# Side-chain changes in a minibinder against a Nocardia polyketide cyclase

The target is a polyketide cyclase from Nocardia.

Target sequence: MGTIALTKHLSSTPHAVFDTIIDPATWEHWFSIHRCFVGVPPQRLAEDSVLTSKVALLGMTNEIEWTVTAAERSSRIALLGRGKAGVRCEFTYLMRDSGGGTELAAGGDFSGPLITGLLARALEKQGRDQLGATLDLLAAHVADAGPPR

Starting binder: SIDVRNVVRLVGEHFRQLAKDLKKAKTDDEKVELVEKFLSNVKKLKVKYPSVSEDVYNGLVYGTALYVKAVDN

Structure prediction before any mutation:
């Protein structure tokens, strides 16, 4: 099992950050390991929404079926993922108002029959680097989109 | 195809090097870096041989993951 977590301050409001994360059309712009969707994702994510993303991390690819387990407006998004080869993921985005911007805490766990020992540690290290890139791209994307409606 | 044969051969070379280096490594940090290097080299091959299907790359990485799991135990 592997675990990753990072925090980032974003200049955009929690509402704007939340609205971006729940819009699957934006994922190609900020979710660094995401490649494309399998099928047609919902236009907007809510609790119990399901979508499948083809992802790639350090030369390993999978199709992760995400179920949204929480979508608390401007505050929390949680997803539970299932992939091929027995892969399971759990990811959470927590947003808190901070000086007119957002303190974003993102992270979660991933596991699978082959994700043990050295491979889990390698995937954690690369996953943390990609999470950092994802949060940087998210921050930039939300800032360029302007104020929320 | 010739590209599939090249990828299988090159991944095999990287795998044999990984196996040799894991026997010599002394710390878990060293071993993790060696696994990362192997996976990074596979990623570079995907860039060089993009016409080779993802199933081929995944199968090769899956075989390596089984080996790494066995060595770790």
């Amino acid at each position: 099992m592997g675990t990753i977590a990072l925090t980032k301050h974003l200049s955009s409001t929690p509402h704007a950050v939340f609205d971006t994360i729940i819009d699957p059309a934006t994922w190609e712009h900020w979710f660094s390991i995401h490649r494309c969707f399998v099928g047609v994702p919902p236009q907007r994510l809510a609790e119990d929404s399901v979508l499948t993303s083809k992802v790639a991390l350090l030369g390993m690819t999978n199709e992760i079926e995400w179920t949204v387990t929480a979508a608390e407006r401007s505050s929390r998004i949680a997803l539970l993922g299932r992939g091929k080869a027995g892969v399971r993921c759990e990811f959470t985005y927590l947003m808190r108002d901070s000086g007119g911007g957002t303190e974003l805490a993102a992270g979660g766990d991933f596991s699978g029959p082959l994700i043990t020992g050295l491979l889990a540690r390698a995937l954690e290290k690369q996953g943390r680097d990609q999470l950092g890139a994802t949060l940087d791209l998210l921050a930039a994307h939300v800032a360029d989109a302007g104020p929320p409606r | 195809s010739i590209d599939v044969r090249n990828v299988v051969r090159l991944v095999g070379e990287h795998f044999r090097q990984l196996a040799k280096d894991l026997k010599k490594a002394k710390t878990d940090d060293e071993k993790v870096e060696l696994v990362e290097k192997f996976l990074s080299n596979v990623k570079k091959l995907k860039v060089k041989y993009p016409s080779v299907s993802e199933d081929v790359y995944n199968g090769l990485v899956y075989g390596t993951a089984l080996y790494v799991k066995a060595v770790d135990n």

All structures and effects on binding described here are computed, and none has been checked by experiment.

## The contacts at target Leu114 and Leu118

If L66I is applied to the starting binder, our first baseline, predicted binding stays flat. Leu66, on binder helix 3, rests against target Leu114, which isoleucine only grazes. Binder Tyr62 meanwhile picks up target Met60 and Ala85, perhaps offsetting the loss. The change is not kept.

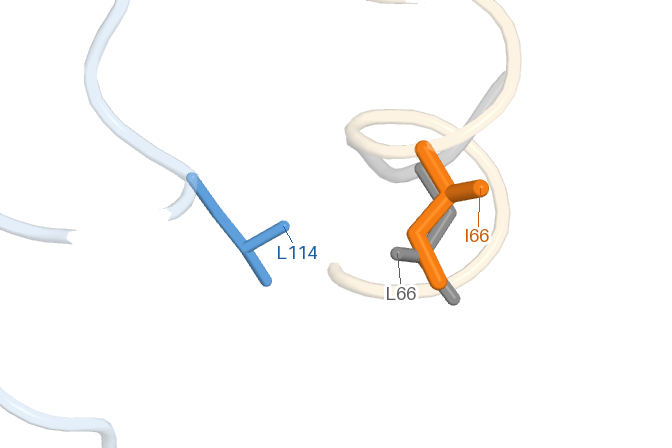
L66I beside target Leu114, with the old side chain in gray, the new one in orange and the target in blue. Each close-up shows one of several predicted models, with close polar atoms joined by dashes; the discussion ignores those that don't recur across predictions.

In the K31I variant, the modelled association is weaker than in the baseline. Lys31, on binder helix 2, lies against target Leu118, presumably using the hydrocarbon part of its side chain. With isoleucine, the binder cannot be placed reliably, so there are no new contacts to interpret.

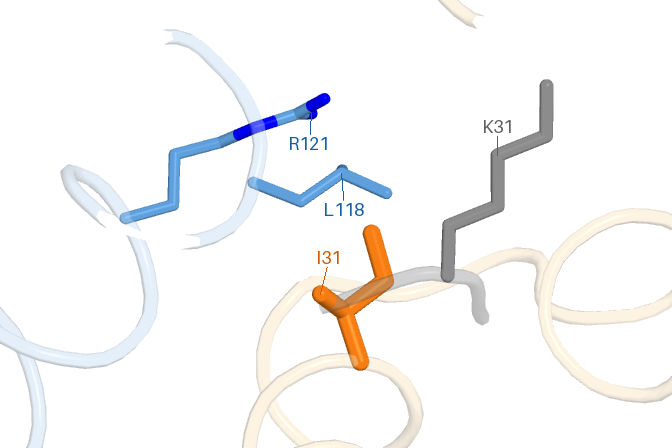
K31I with target Leu118 and Arg121.

Changed by K31T, the binder is expected to bind less strongly, and its placement is again uncertain. Threonine and isoleucine differ in polarity, but both are short, branched and uncharged beside lysine, which suggests that reach or positive charge matters here. Lys31 stays.

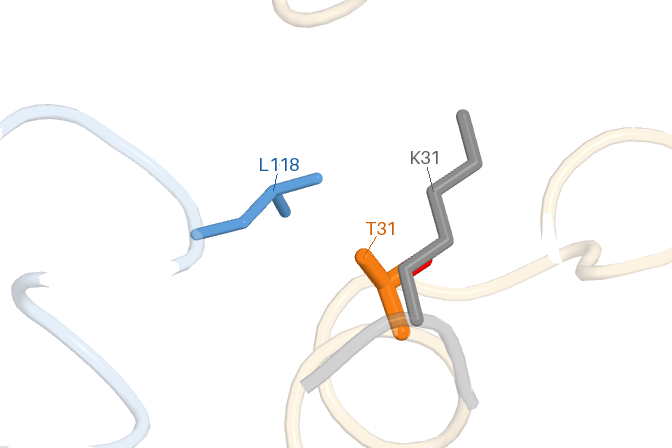
K31T with target Leu118.

The L22P candidate should come out behind the baseline. Leu22, on binder helix 1, only brushes target Leu118, and the proline variant has no dependable bound arrangement. Proline lacks the backbone NH that a helix needs, so damage to the binder's fold is a likelier cause than the loss of that marginal contact.

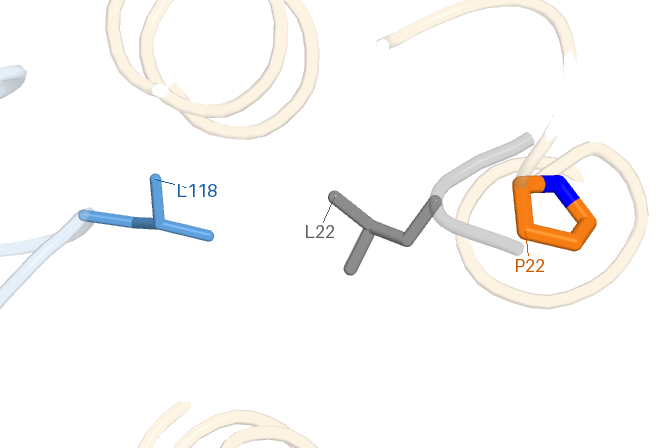
L22P, laid onto the baseline's pose, with target Leu118.

## The target helix and the Met60–Thr61 strand

If E36L is applied, predicted binding goes up sharply. Glu36, on binder helix 2, sits against target Ala122 and Lys125 and forms a salt bridge with the lysine. Leucine keeps both packing contacts, and binder Glu33 takes over the bridge. Binder Asp28 also gains target Leu118 and binder Asn58 gains target Met60, while binder Ala65 loses target Leu114. An alanine methyl and a lysine stem probably suit a nonpolar partner, especially when a neighbor can pair with the charge. This candidate becomes the baseline.

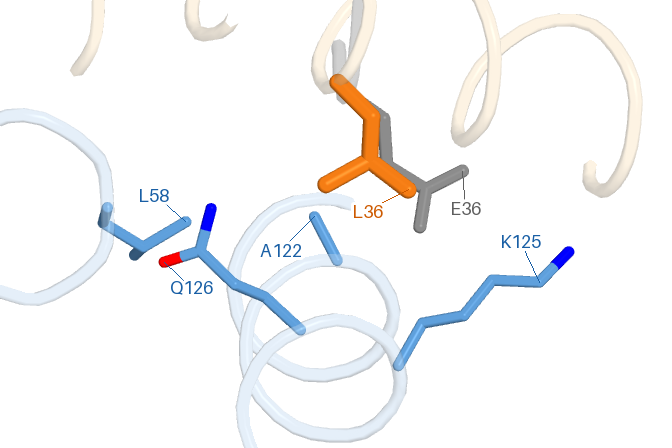
E36L among target Leu58, Ala122, Lys125 and Gln126.

In the E33D variant, computed binding is about as strong as in the baseline. Aspartate is one carbon shorter but still pairs with target Lys125, whose flexibility probably absorbs the difference. The binder keeps Glu33.

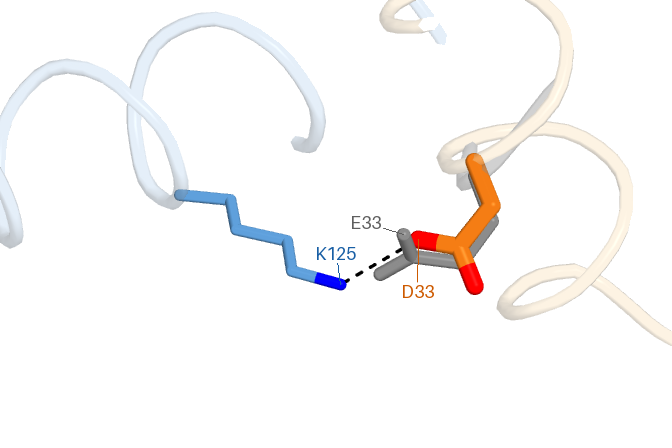
E33D with target Lys125.

With N58I, the binder is predicted to bind far less strongly. Asn58, on binder helix 3, touches target Met60 and hydrogen-bonds to both the backbone and side chain of target Thr61. Isoleucine's side chain can make neither bond, and the variant has no trustworthy placement. The amide, which is retained, seems to anchor the binder on this strand.

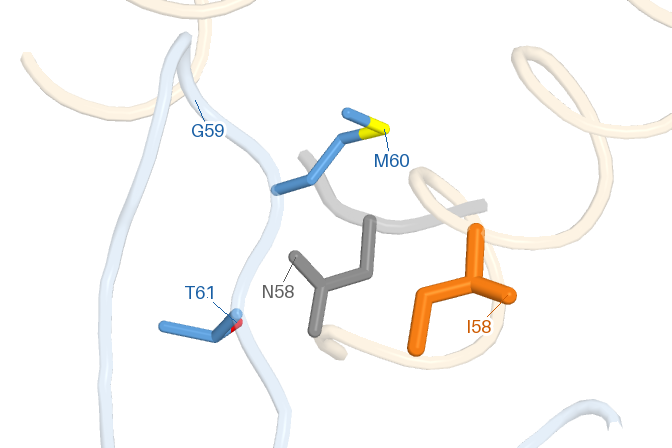
N58I with target Gly59, Met60 and Thr61.

If V35I is tested, it should come out ahead of the baseline. Val35, on binder helix 2, now scarcely reaches target Ala122, whereas isoleucine settles against target Leu118. The extra carbon plausibly closes a gap between the helices while keeping the surface nonpolar. V35I joins E36L in the baseline.

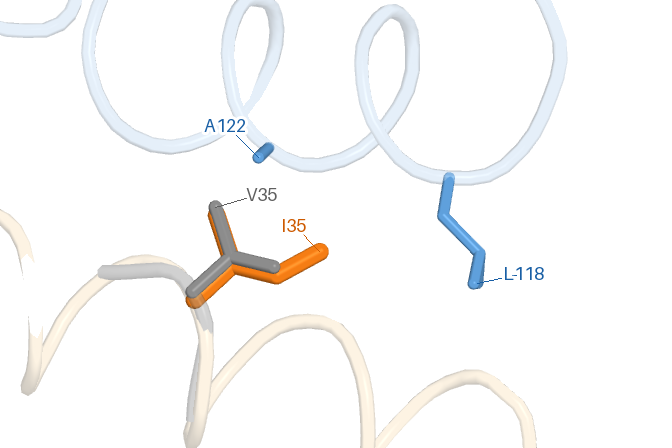
V35I with target Leu118 and Ala122.

Applying V68L leaves predicted binding flat. Either side chain, late in binder helix 3, meets target Leu119. Elsewhere, binder Ile35 gains target Ala122, and binder Leu39 gains target Met60 and a backbone hydrogen bond with target Gly59. Against that, binder Asn58 loses target Met60 and its bond to the Thr61 backbone, and binder Val61 loses target Gly59. These shifts may cancel, and Val68 stays.

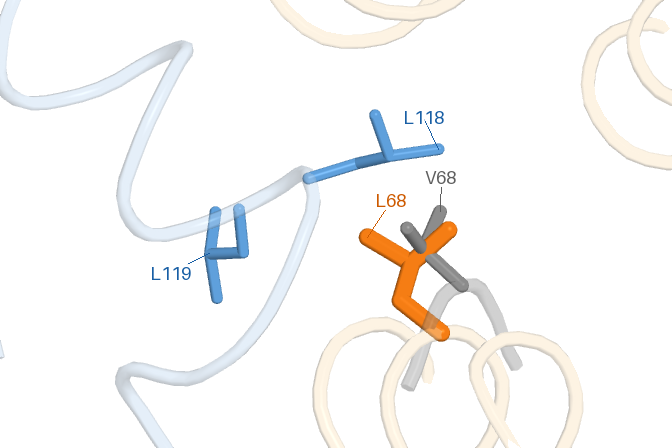
V68L with target Leu118 and Leu119.

In the E33D variant, now on the Ile35 background, modelled binding again matches the baseline. Both acids form the salt bridge with target Lys125, so side-chain length seems unimportant, and the change is set aside.

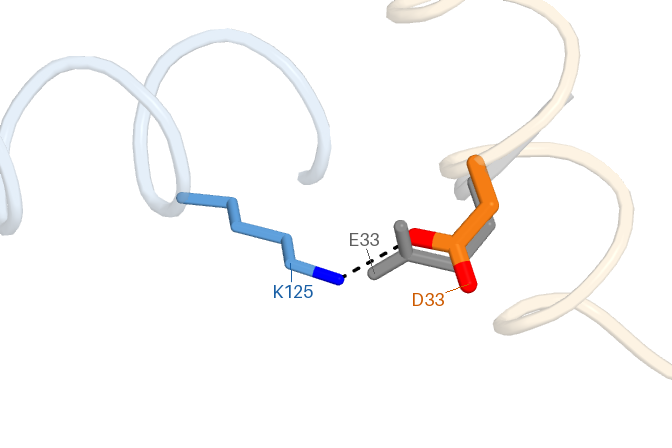
E33D beside target Lys125.

## The nonpolar patch and its polar borders

Changed by T64F and A65F together, the binder is expected to bind about as strongly as before. On binder helix 3, position 64 makes no lasting target contact as either residue. Ala65 touches only target Leu119, while Phe65 spreads across target Leu58, Met60, Leu114 and Leu119. The contacts do not explain why this wider coverage brings no gain, and the pair is not kept.

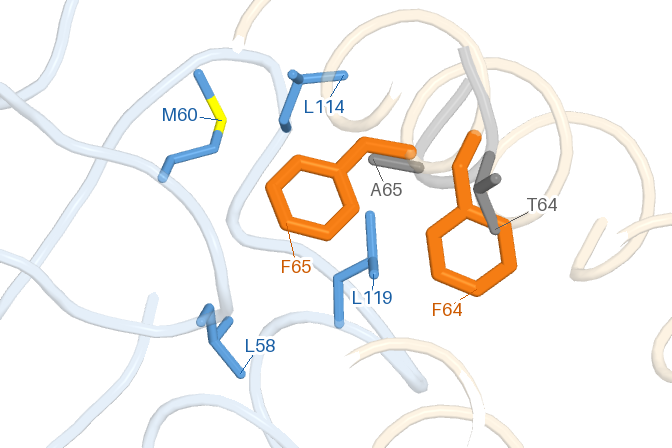
T64F and A65F with target Leu58, Met60, Leu114 and Leu119.

The V32E candidate should fall far behind the baseline. Val32, on binder helix 2, nestles against target Arg121 and Ala122. Glutamate stays on the arginine and forms a salt bridge with it, as does binder Asp29, but the Ala122 contact disappears. The new ion pairs apparently cannot repay the lost packing and the cost of partly burying a charge.

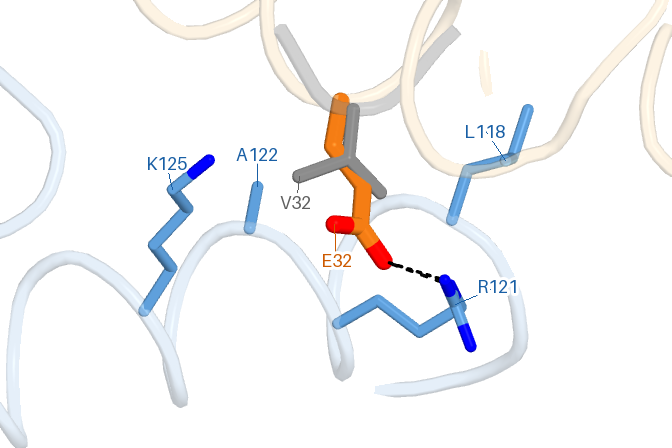
V32E with target Leu118, Arg121, Ala122 and Lys125.

If K46Y is applied, computed binding holds steady. Lys46, on binder helix 2, donates a hydrogen bond to the backbone of target Gly59, while tyrosine finds no consistent partner. That bond is probably worth little, perhaps because water competes for it. The baseline is unchanged.

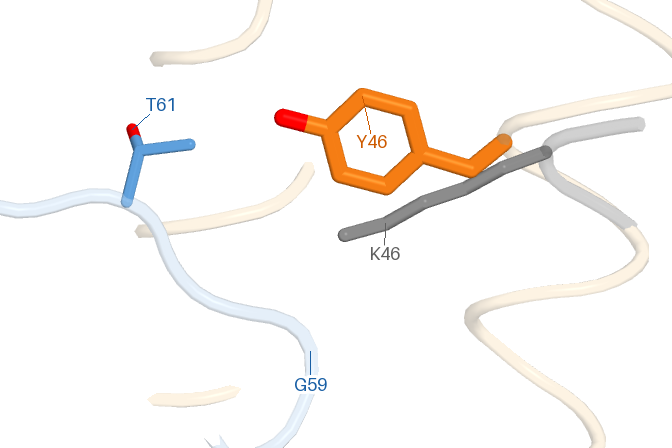
K46Y with target Gly59 and Thr61.

In the variant carrying V32S and A65M, predicted binding is weaker than in the baseline. Binder Ser32 touches target Lys125 in place of Arg121 and Ala122, while binder Met65 keeps target Leu119 and adds Leu58. Binder Asp29 gains a salt bridge to target Lys125, and binder Ile35 gains target Leu119 and Ala122. Losing the valine's nonpolar fit would agree with V32E, although neither change is tested alone. Both are dropped.

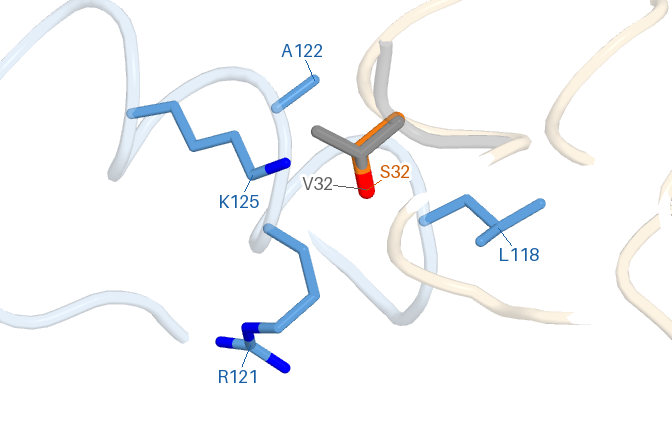
V32S with target Leu118, Arg121, Ala122 and Lys125.

With K31R, the binder is predicted to hold the target about as strongly. Arginine lies against target Leu118 as lysine does, which supports the idea that this position prefers a long, positive side chain. Lys31 remains in the baseline.

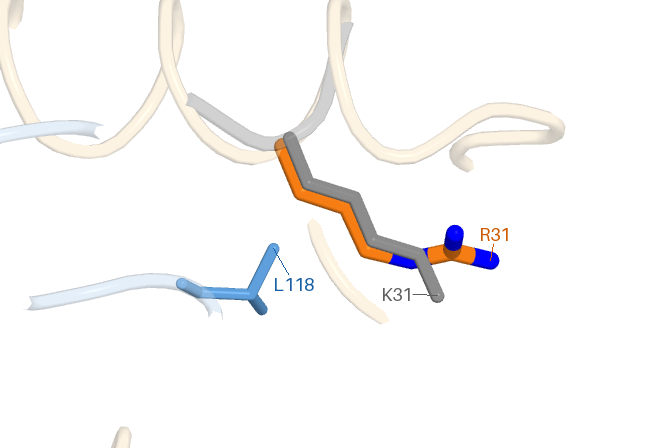
K31R with target Leu118.

Tested together, L22M and A65M should come out level with the baseline. Binder Leu22 has no persistent target contact in this background, and Met22 merely skims target Leu118. Binder Met65 meets target Leu119, as alanine already does, and binder Lys69 gains a hydrogen bond to target Thr116. Neither change is kept, but the tolerance of Met65 here points further to serine as the problem in the V32S and A65M pair.

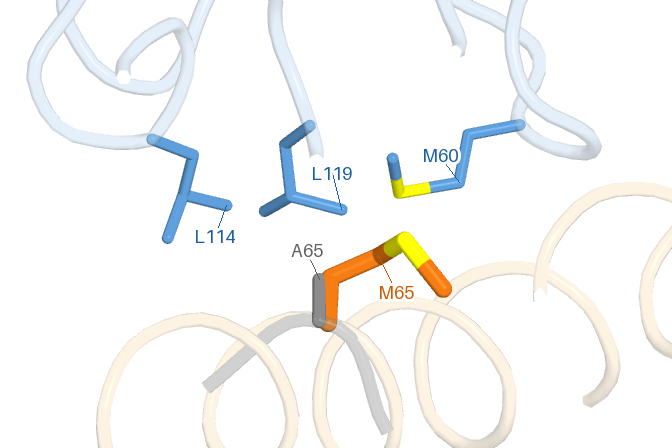
A65M with target Met60, Leu114 and Leu119.

## The target loops at Pro113 and Leu58

If V68K and K69E are applied together, predicted binding drops steeply. In the baseline, binder Val68 contacts target Leu119, and binder Lys69 hydrogen-bonds to the backbone of target Pro113. The variant cannot be positioned with confidence. Lysine would bring charge to a nonpolar contact, and glutamate cannot donate a hydrogen bond to a carbonyl, so either or both could be responsible. Neither goes forward.

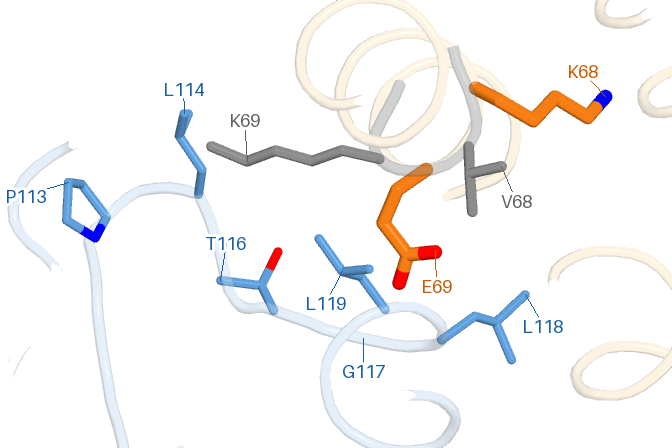
V68K and K69E with target Pro113, Leu114, Thr116, Gly117, Leu118 and Leu119.

In the variant combining L39T and A65F, modelled binding is stronger than in the baseline. Thr39, on binder helix 2, preserves leucine's contact with target Leu58. Binder Phe65 extends from target Leu119 to Leu58 and Met60, and binder Ile35 adds target Leu119 and Ala122. Since A65F brings no gain alongside T64F, the smaller residue at 39 may help the ring settle, or Phe64 may have masked a benefit. The credit belongs to the pair, and both changes are kept.

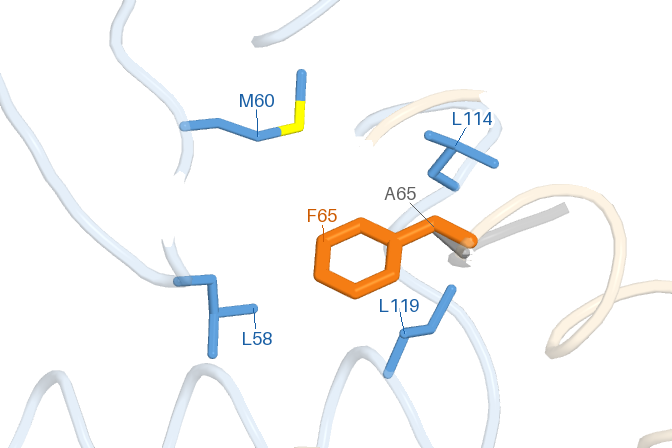
A65F with target Leu58, Met60, Leu114 and Leu119.

## The whole interface

The best design carries V35I, E36L, L39T and A65F. It ranks far above the start in predicted binding, and its interface is modelled with confidence.

Final binder: SIDVRNVVRLVGEHFRQLAKDLKKAKTDDEKVELILKFTSNVKKLKVKYPSVSEDVYNGLVYGTFLYVKAVDN

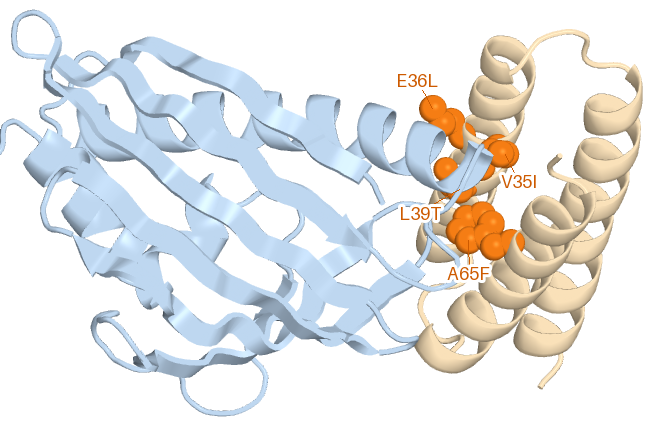
The final complex, with the target in pale blue, the binder in pale orange and the side chains that differ from the start as orange spheres.

Along binder helix 2, the predictions favor a nonpolar face of Val32, Ile35 and Leu36 against the target helix from Leu118 to Lys125. Charge is accommodated beside that face, with lysine or arginine at binder position 31 lying against target Leu118, and either acid at 33 pairing with target Lys125.

On binder helix 3, they favor Asn58 for its hydrogen bonds to target Thr61, and Phe65, accompanied by Thr39 on helix 2, over target Leu58, Met60 and Leu119. Valine or leucine at binder position 68 suits target Leu119, while binder Lys69 reaches the backbone of target Pro113. Binder positions 46 and 66 tolerate the replacements tried.

The predictions argue against glutamate, and probably serine, at binder position 32, short branched residues at 31, proline at 22, isoleucine in place of the amide at 58, and lysine at 68 combined with glutamate at 69. Across this site, they favor close nonpolar packing and preserved hydrogen bonds to the target strand over salt bridges gained at the expense of that packing.